User: The target is a CDI immunity protein domain-containing protein from Bacilli.

Target sequence: MNRKYELQERKEDIDHLMSIYFDFINGTYLEVALKCFAAREGYGQEIIFAFFHSDLDDFDSAHLPRPLDDKHVLIELGYPAVEIEQLAFLDFKTFYHYLEENVKKEVEINPEKTRLNDLLAEVKCSLYDRAF

Starting minibinder: RKRSPFSSISPEDWKKFAEGVASVIEELLAQGATPDTEVTSKRGRTWTLRQLFALLPRLLEKYEEALAAQ

Here is the predicted structure of the unmutated complex.
């Protein structure tokens, strides 16, 4: 079968995709990314993106292997880096755990970046809000 | 073997990504593209040749960094 997408469902495959994502946003872009996530808005760099439901229009949604609802985040590694796009759908708790582990590592490397912990707390409040 | 959530991307992954971008650049140049010539992904994302030329060295830099970290 000719596939337009490679859907990552195994933990090790999702770990790999998230490692790529954080390699792009860590450092200068991590604060901006966390601010976006606290607002349930996506963020990405060039070939790899995180999307929330509000980030996708009807055209984008029609080209996914499944719809992105308002309880999941879509991680996408795409063209032109890869011919077959790699996708992972993460519930908010899973996405937050990746963010938490990444922020812990970043703060260990750069202890002066304590603002990241404040932003992470804002993200937790946003993603765990039961108003949905 | 257990993977760390914070493990570095392998040099081979970065090389693969750079080769993908380079292949698109080569195809466009073979077609006589100019810096403003566009290619559109299946998802509707548009890239100009100029943007691809800016992207490629950044991926190669990540490749070199990954090699140095081994």
């Amino acid at each position: 079968m000719n596939r337009k997408y490679e859907l990552q469902e195994r933990k090790e495959d999702i770990d790999h995709l998230m490692s790529i994502y954080f390699d792009f946003i860590n450092g200068t872009y991590l604060e901006v990314a966390l601010k976006c996530f606290a607002a349930r808005e996506g963020y990405g760099q060039e070939i790899i993106f995180a999307f929330f439901h509000s980030d996708l229009d009807d055209f984008d949604s029609a080209h996914l292997p499944r719809p992105l609802d308002d309880k999941h985040v879509l991680i996408e590694l795409g063209y032109p880096a890869v011919e077959i796009e790699q996708l992972a759908f993460l519930d908010f708790k899973t996405f937050y755990h990746y963010l938490e582990e990444n922020v812990k590592k970043e703060v260990e490397i750069n202890p002066e970046k304590t603002r990241l912990n404040d932003l992470l707390a804002e993200v937790k409040c946003s993603l765990y809000d039961r108003a949905f | 073997r257990k993977r760390s959530p914070f493990s570095s991307i392998s040099p081979e992954d970065w090389k693969k990504f750079a080769e993908g971008v380079a292949s698109v650049i080569e195809e466009l140049l073979a077609q006589g593209a100019t810096p403003d010539t566009e290619v559109t992904s299946k998802r509707g994302r548009t890239w100009t040749l100029r943007q691809l030329f800016a992207l490629l060295p950044r991926l190669l830099e990540k490749y070199e960094e990954a090699l140095a970290a081994q």

Expert: All structures and binding effects here come from computation, not measurement.

User: What does p.Lys62Gln do to the binder?

Expert: It comes out behind in the prediction. Lys62, in the binder's second helix, forms a salt bridge with target Asp23 and rests against Phe24. Shorter, neutral glutamine may suit neither partner, but the variant has no reliable placement to confirm this.

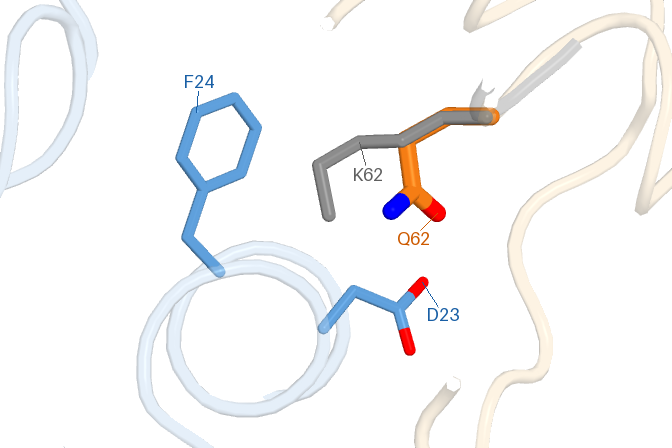
Close-up of p.Lys62Gln near target Asp23 and Phe24, with the old side chain gray, the new one orange and target residues blue. These views use one predicted model apiece and draw its polar contacts as dashes; the text counts only contacts that most of the models share.

User: And p.Arg3His + p.Arg58His + p.Lys62Gln?

Expert: Predicted binding is weaker, with uncertain docking. Binder Arg3 has no consistent partner, but Arg58 pairs with target Glu46, a bridge that mostly neutral histidine is unlikely to keep. Gln62 is already unfavorable alone, so the other mutations' effects are unclear.

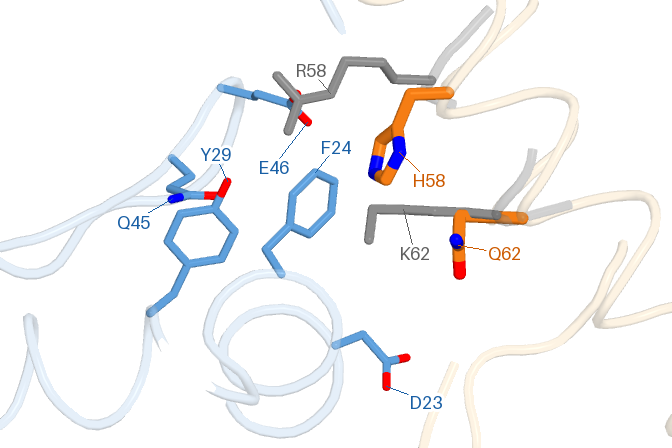
The p.Arg58His + p.Lys62Gln mutations beside target Asp23, Phe24 and Glu46.

User: What about p.Asp13Ser?

Expert: The prediction is essentially unchanged, so the parent sequence stays. Asp13, in the binder's first helix, hydrogen-bonds to target His16, which serine only grazes. That bond seems to contribute little.

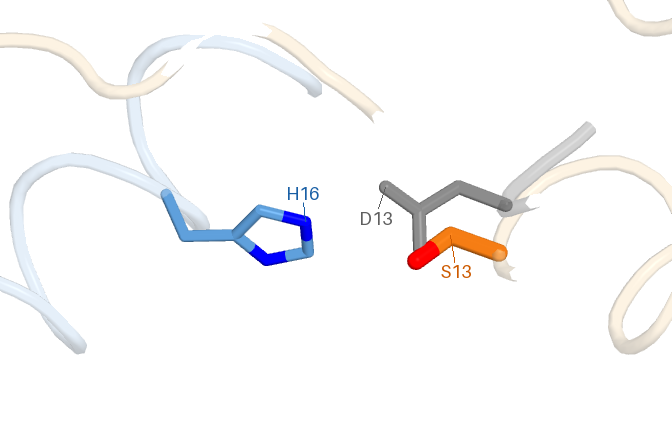
The p.Asp13Ser mutation beside target His16.

User: How does p.Phe17Met + p.Val39Ser fare?

Expert: It is predicted to impair binding. Phe17, in the binder's first helix, sits against target Ile20, Leu77, Ala81 and Val82, while Val39, on its first strand, meets Tyr79. Either mutation could erode hydrophobic contact, though the variant's position is unresolved.

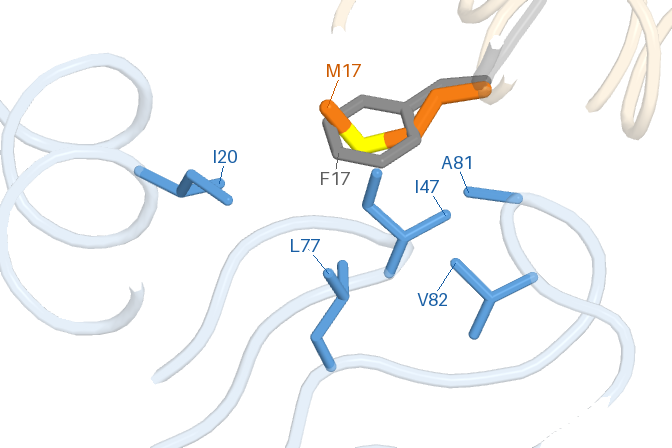
The p.Phe17Met mutation among target Ile20, Leu77, Ala81 and Val82.

User: What happens with p.Phe17Trp + p.Lys42Ser + p.Leu52Val?

Expert: This variant falls behind in the prediction and finds no dependable binding mode. Binder Lys42 only brushes the target. Tryptophan may crowd Phe17's site, or valine may fall short of target Pro80, which Leu52 reaches.

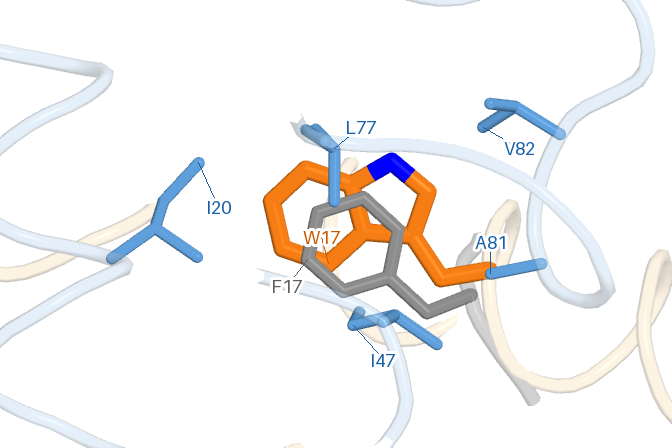
The p.Phe17Trp mutation among target Ile20, Leu77, Ala81 and Val82.

User: And p.Val39Ala + p.Arg45Gln?

Expert: Predicted binding weakens. Alanine offers target Tyr79 less surface, and glutamine cannot reproduce the salt bridge from Arg45, on the binder's second strand, to target Asp60. With docking uncertain, either explanation is tentative.

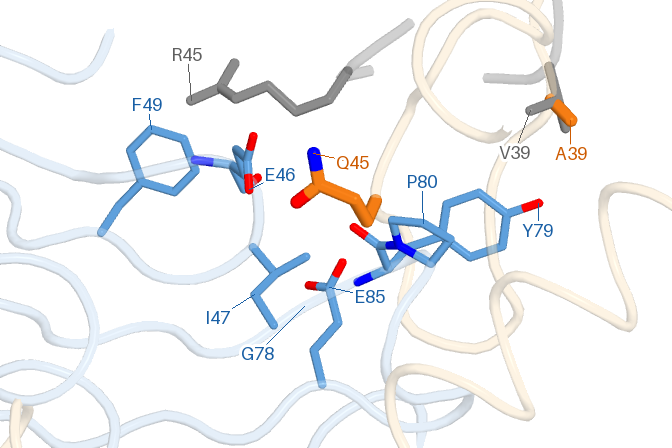
The p.Val39Ala + p.Arg45Gln variant laid onto the parent's pose, near target Glu46, Phe49 and Tyr79.

User: What does p.Ile9Val do?

Expert: It comes out ahead in the prediction and becomes the parent sequence. In the binder's N-terminal loop, valine keeps isoleucine's contacts with target Ser19 and Ile20 but leaves Asp23, while binder Arg58 gains contact with Phe24. The smaller side chain may settle more easily against this target helix.

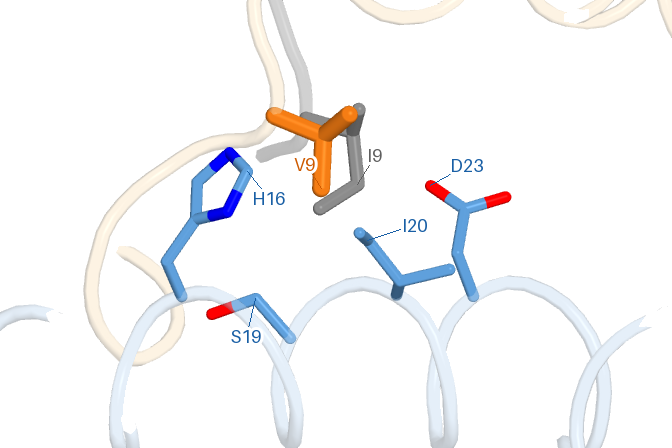
The p.Ile9Val mutation beside target Ser19, Ile20 and Asp23.

User: What about p.Leu55Val?

Expert: Predicted binding is weaker. From the binder's second helix, leucine spans target Glu46, Ile47 and Pro80, whereas valine reaches only Glu46. New contacts from binder Phe17 and Val21 apparently do not offset the lost reach.

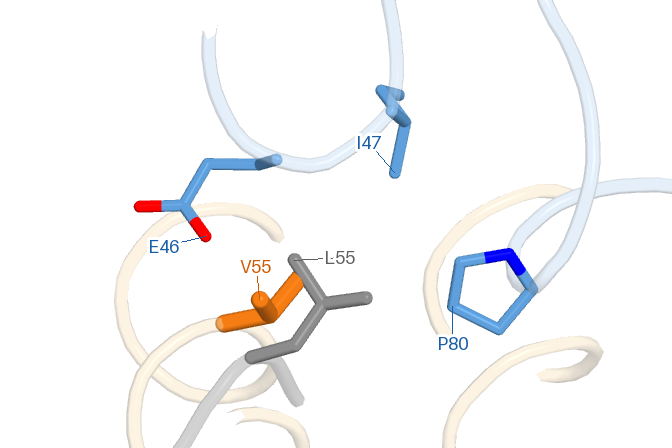
The p.Leu55Val mutation beside target Glu46, Ile47 and Pro80.

User: How does p.Phe6Gln fare?

Expert: It is predicted to improve binding and is carried forward. In the parent, this binder loop residue lies against target Phe22, Tyr98 and Glu101; glutamine merely skims Asn26. These contacts do not explain the gain.

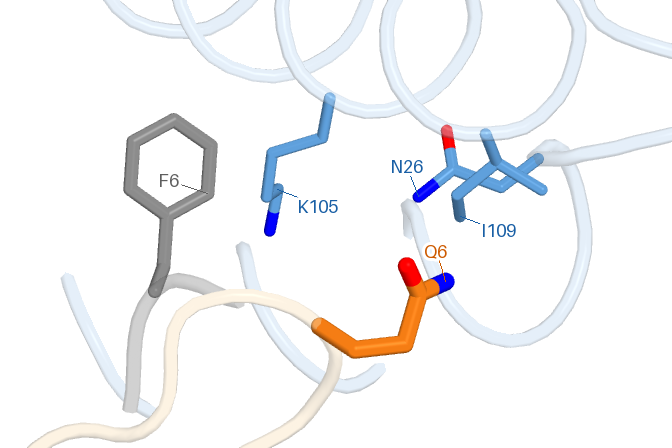
The p.Phe6Gln mutation near target Asn26, Lys105 and Ile109, with the old binder laid onto the new pose.

User: And p.Arg43Asn?

Expert: It comes out far behind in the prediction. Arg43 extends from a binder loop to form salt bridges with target Asp60 and Glu76 and touch Glu85. Asparagine manages a hydrogen bond to Glu76 and contact with His63, and binder Lys62 loses its bridge to Asp23. This acidic cluster probably needs a long, positive side chain.

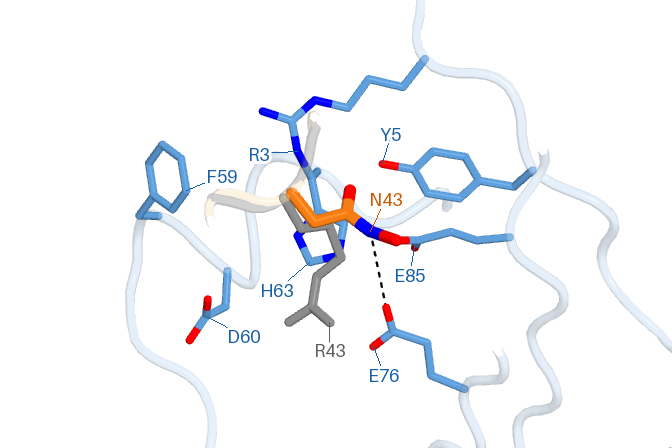
The p.Arg43Asn mutation among target Asp60, His63, Glu76 and Glu85.

User: What happens with p.Ser8Asn + p.Phe17Met?

Expert: The pair is predicted to impair binding. Binder position 8 loses its hydrogen bond to target Ser19, and Met17 keeps Leu77 and Ala81 but misses Ile20 and Val82. Binder Lys62 also leaves Asp23 and Phe24, though Trp47 and Leu59 gain contacts. Poorer filling of the hydrophobic patch is a plausible cause, but is not isolated.

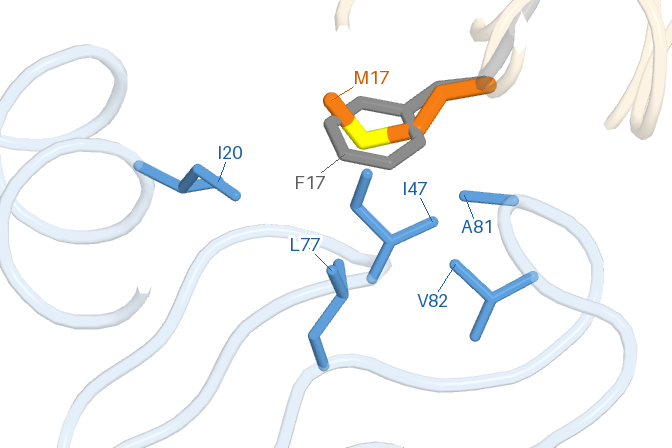
The p.Phe17Met mutation with target Ile20, Leu77, Ala81 and Val82.

User: What about p.Trp14Ser + p.Val39Arg?

Expert: Predicted binding is much weaker, and no trustworthy complex emerges. Trp14, in the binder's first helix, covers target Asp23 and Phe24, which tiny serine is unlikely to do. Arginine also puts a long, charged group where valine meets target Tyr79. Both could contribute.

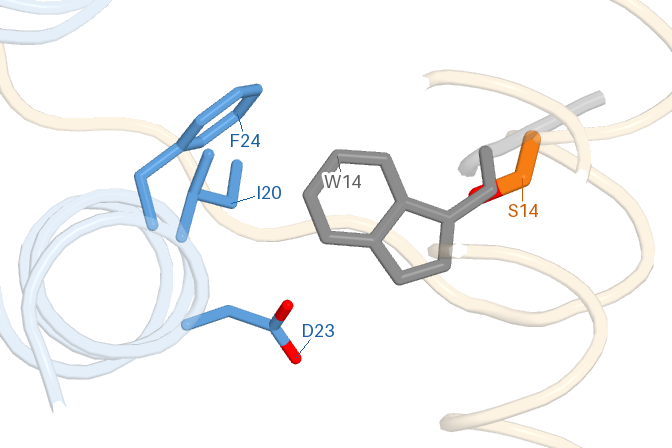
The p.Trp14Ser variant laid onto the parent's pose, near target Ile20, Asp23 and Phe24.

User: And p.Phe17Arg + p.Leu52Met + p.Leu55Ser?

Expert: This variant lands far behind in the prediction, without a settled placement. Arg17 would bring charge into the target's hydrophobic patch, while the other mutations replace the binder leucines contacting target Pro80. Their shares of the loss cannot be separated.

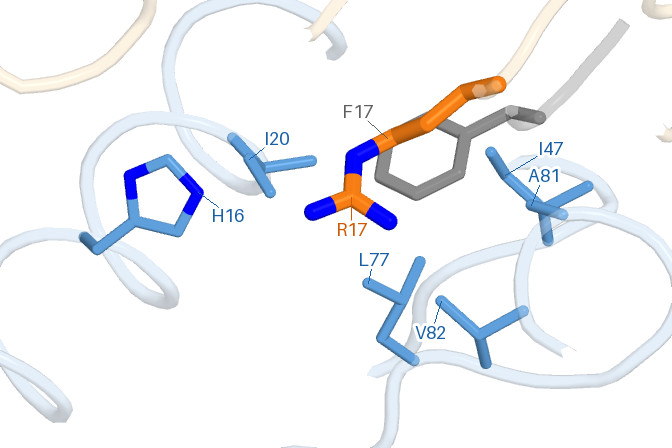
The p.Phe17Arg mutation among target Ile20, Leu77, Ala81 and Val82.

User: How does p.Ser8Asn + p.Gly20Asn + p.Arg58Lys fare?

Expert: Predicted binding is stronger, making this the parent sequence. Binder Asn8 hydrogen-bonds to target Ser19 and adds contact with His16. Asn20 bonds to the backbone of target Ala81, which glycine hardly reaches. Lys58 keeps the Glu46 salt bridge but drops arginine's bond to Gln45. Elsewhere, binder Trp47 gains target Ile47, and Lys62 loses its Asp23 bridge. No single mutation can take the credit.

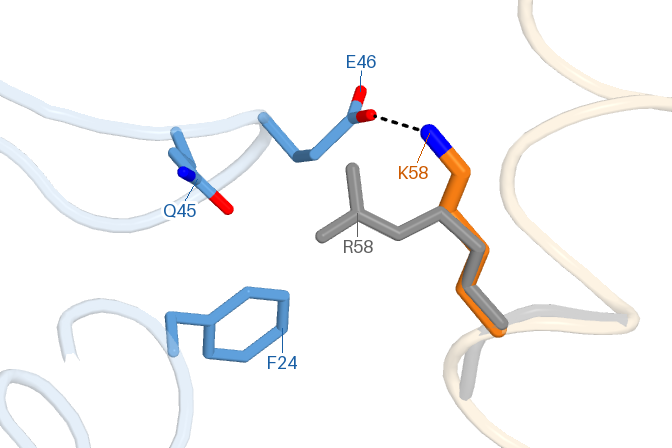
The p.Arg58Lys mutation beside target Phe24, Gln45 and Glu46.

User: What does p.Arg1Ser + p.Lys62Phe do?

Expert: It comes out ahead in the prediction, and both mutations are kept. Binder position 1 has no stable contact either way. Phe62 trades lysine's hydrogen bond to the target Asp23 backbone for packing against Asp23 and Phe24. Binder Gln6 gains target Lys105, while Arg43 loses a backbone bond to Asp60. Aromatic packing, which glutamine cannot offer, is a likely but unisolated explanation.

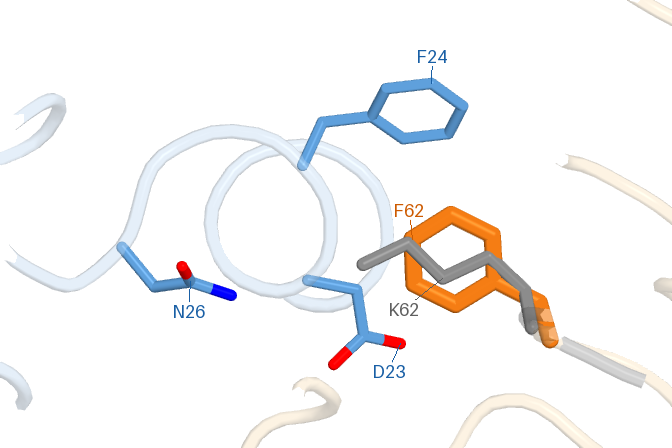
The p.Lys62Phe mutation beside target Asp23, Phe24 and Asn26.

User: What about p.Val9Ile?

Expert: Predicted binding is far weaker. Isoleucine adds target His16 to Ser19 and Ile20, but binder Asn8 loses His16 and Gln6 loses Lys105. The extra bulk may displace the loop, consistent with the earlier preference for valine.

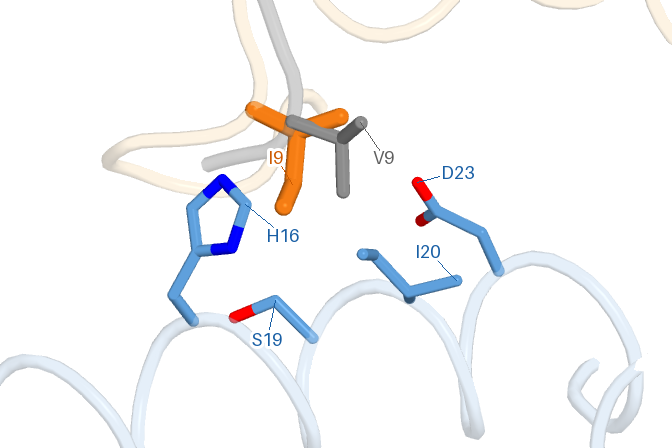
The p.Val9Ile mutation beside target His16, Ser19 and Ile20.

User: And p.Lys42Pro + p.Ala66Gln?

Expert: It is predicted to impair binding. Binder Pro42 meets target Tyr79, whereas lysine grazes His63, and position 66 stays without a steady partner. The binder's N-terminus gains hydrogen bonds, but Arg45 loses its bond to the target Glu46 backbone. Proline may distort the loop carrying Arg43, though the contacts leave the cause open.

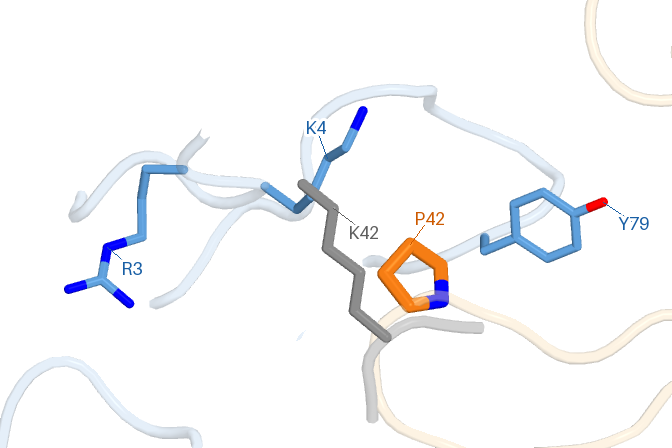
The p.Lys42Pro mutation near target Arg3, Lys4 and Tyr79.

User: Which design is best overall?

Expert: The one carrying p.Arg1Ser + p.Phe6Gln + p.Ser8Asn + p.Ile9Val + p.Gly20Asn + p.Arg58Lys + p.Lys62Phe. It comes out far ahead of the start in the prediction, with a confidently modelled interface.

Its sequence: SKRSPQSNVSPEDWKKFAENVASVIEELLAQGATPDTEVTSKRGRTWTLRQLFALLPKLLEFYEEALAAQ

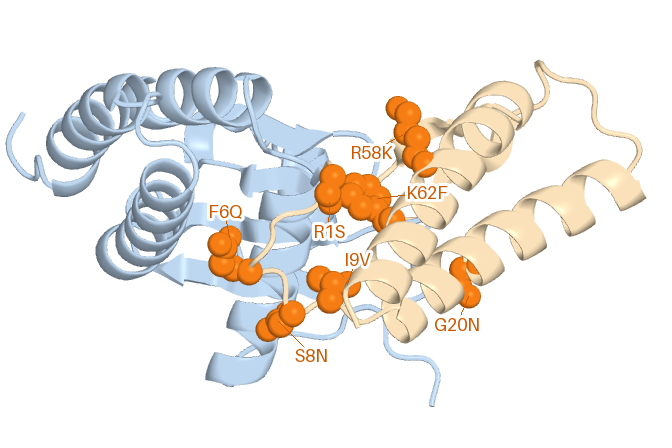
The final complex, with the target pale blue, the binder pale orange and side chains that differ from the start as orange spheres.

User: What does this target want from a binder?

Expert: The predictions favor a hydrophobic center with charged and polar partners around it. Binder Phe17 covers target Ile20, Leu77, Ala81 and Val82. Binder Trp47, Leu52 and Leu55 gather around target Pro80, Val39 meets Tyr79, and Trp14 and Phe62 lie against Asp23 and Phe24. Binder Arg43 supplies positive charge to target Asp60, Glu76 and Glu85, as Lys58 does to Glu46.

Single mutations give the clearest support for Arg43, Leu55, compact Val9 and glutamine over phenylalanine at binder position 6. Asn8, Asn20, Lys58 and Phe62 are favored only as parts of combinations, while position 13 tolerates serine.

The predictions disfavor a short, neutral residue at binder position 43, shortening Leu55, enlarging Val9 and glutamine at 62. Replacing Trp14, Phe17 or Val39 also looks risky, although each changes only alongside other mutations.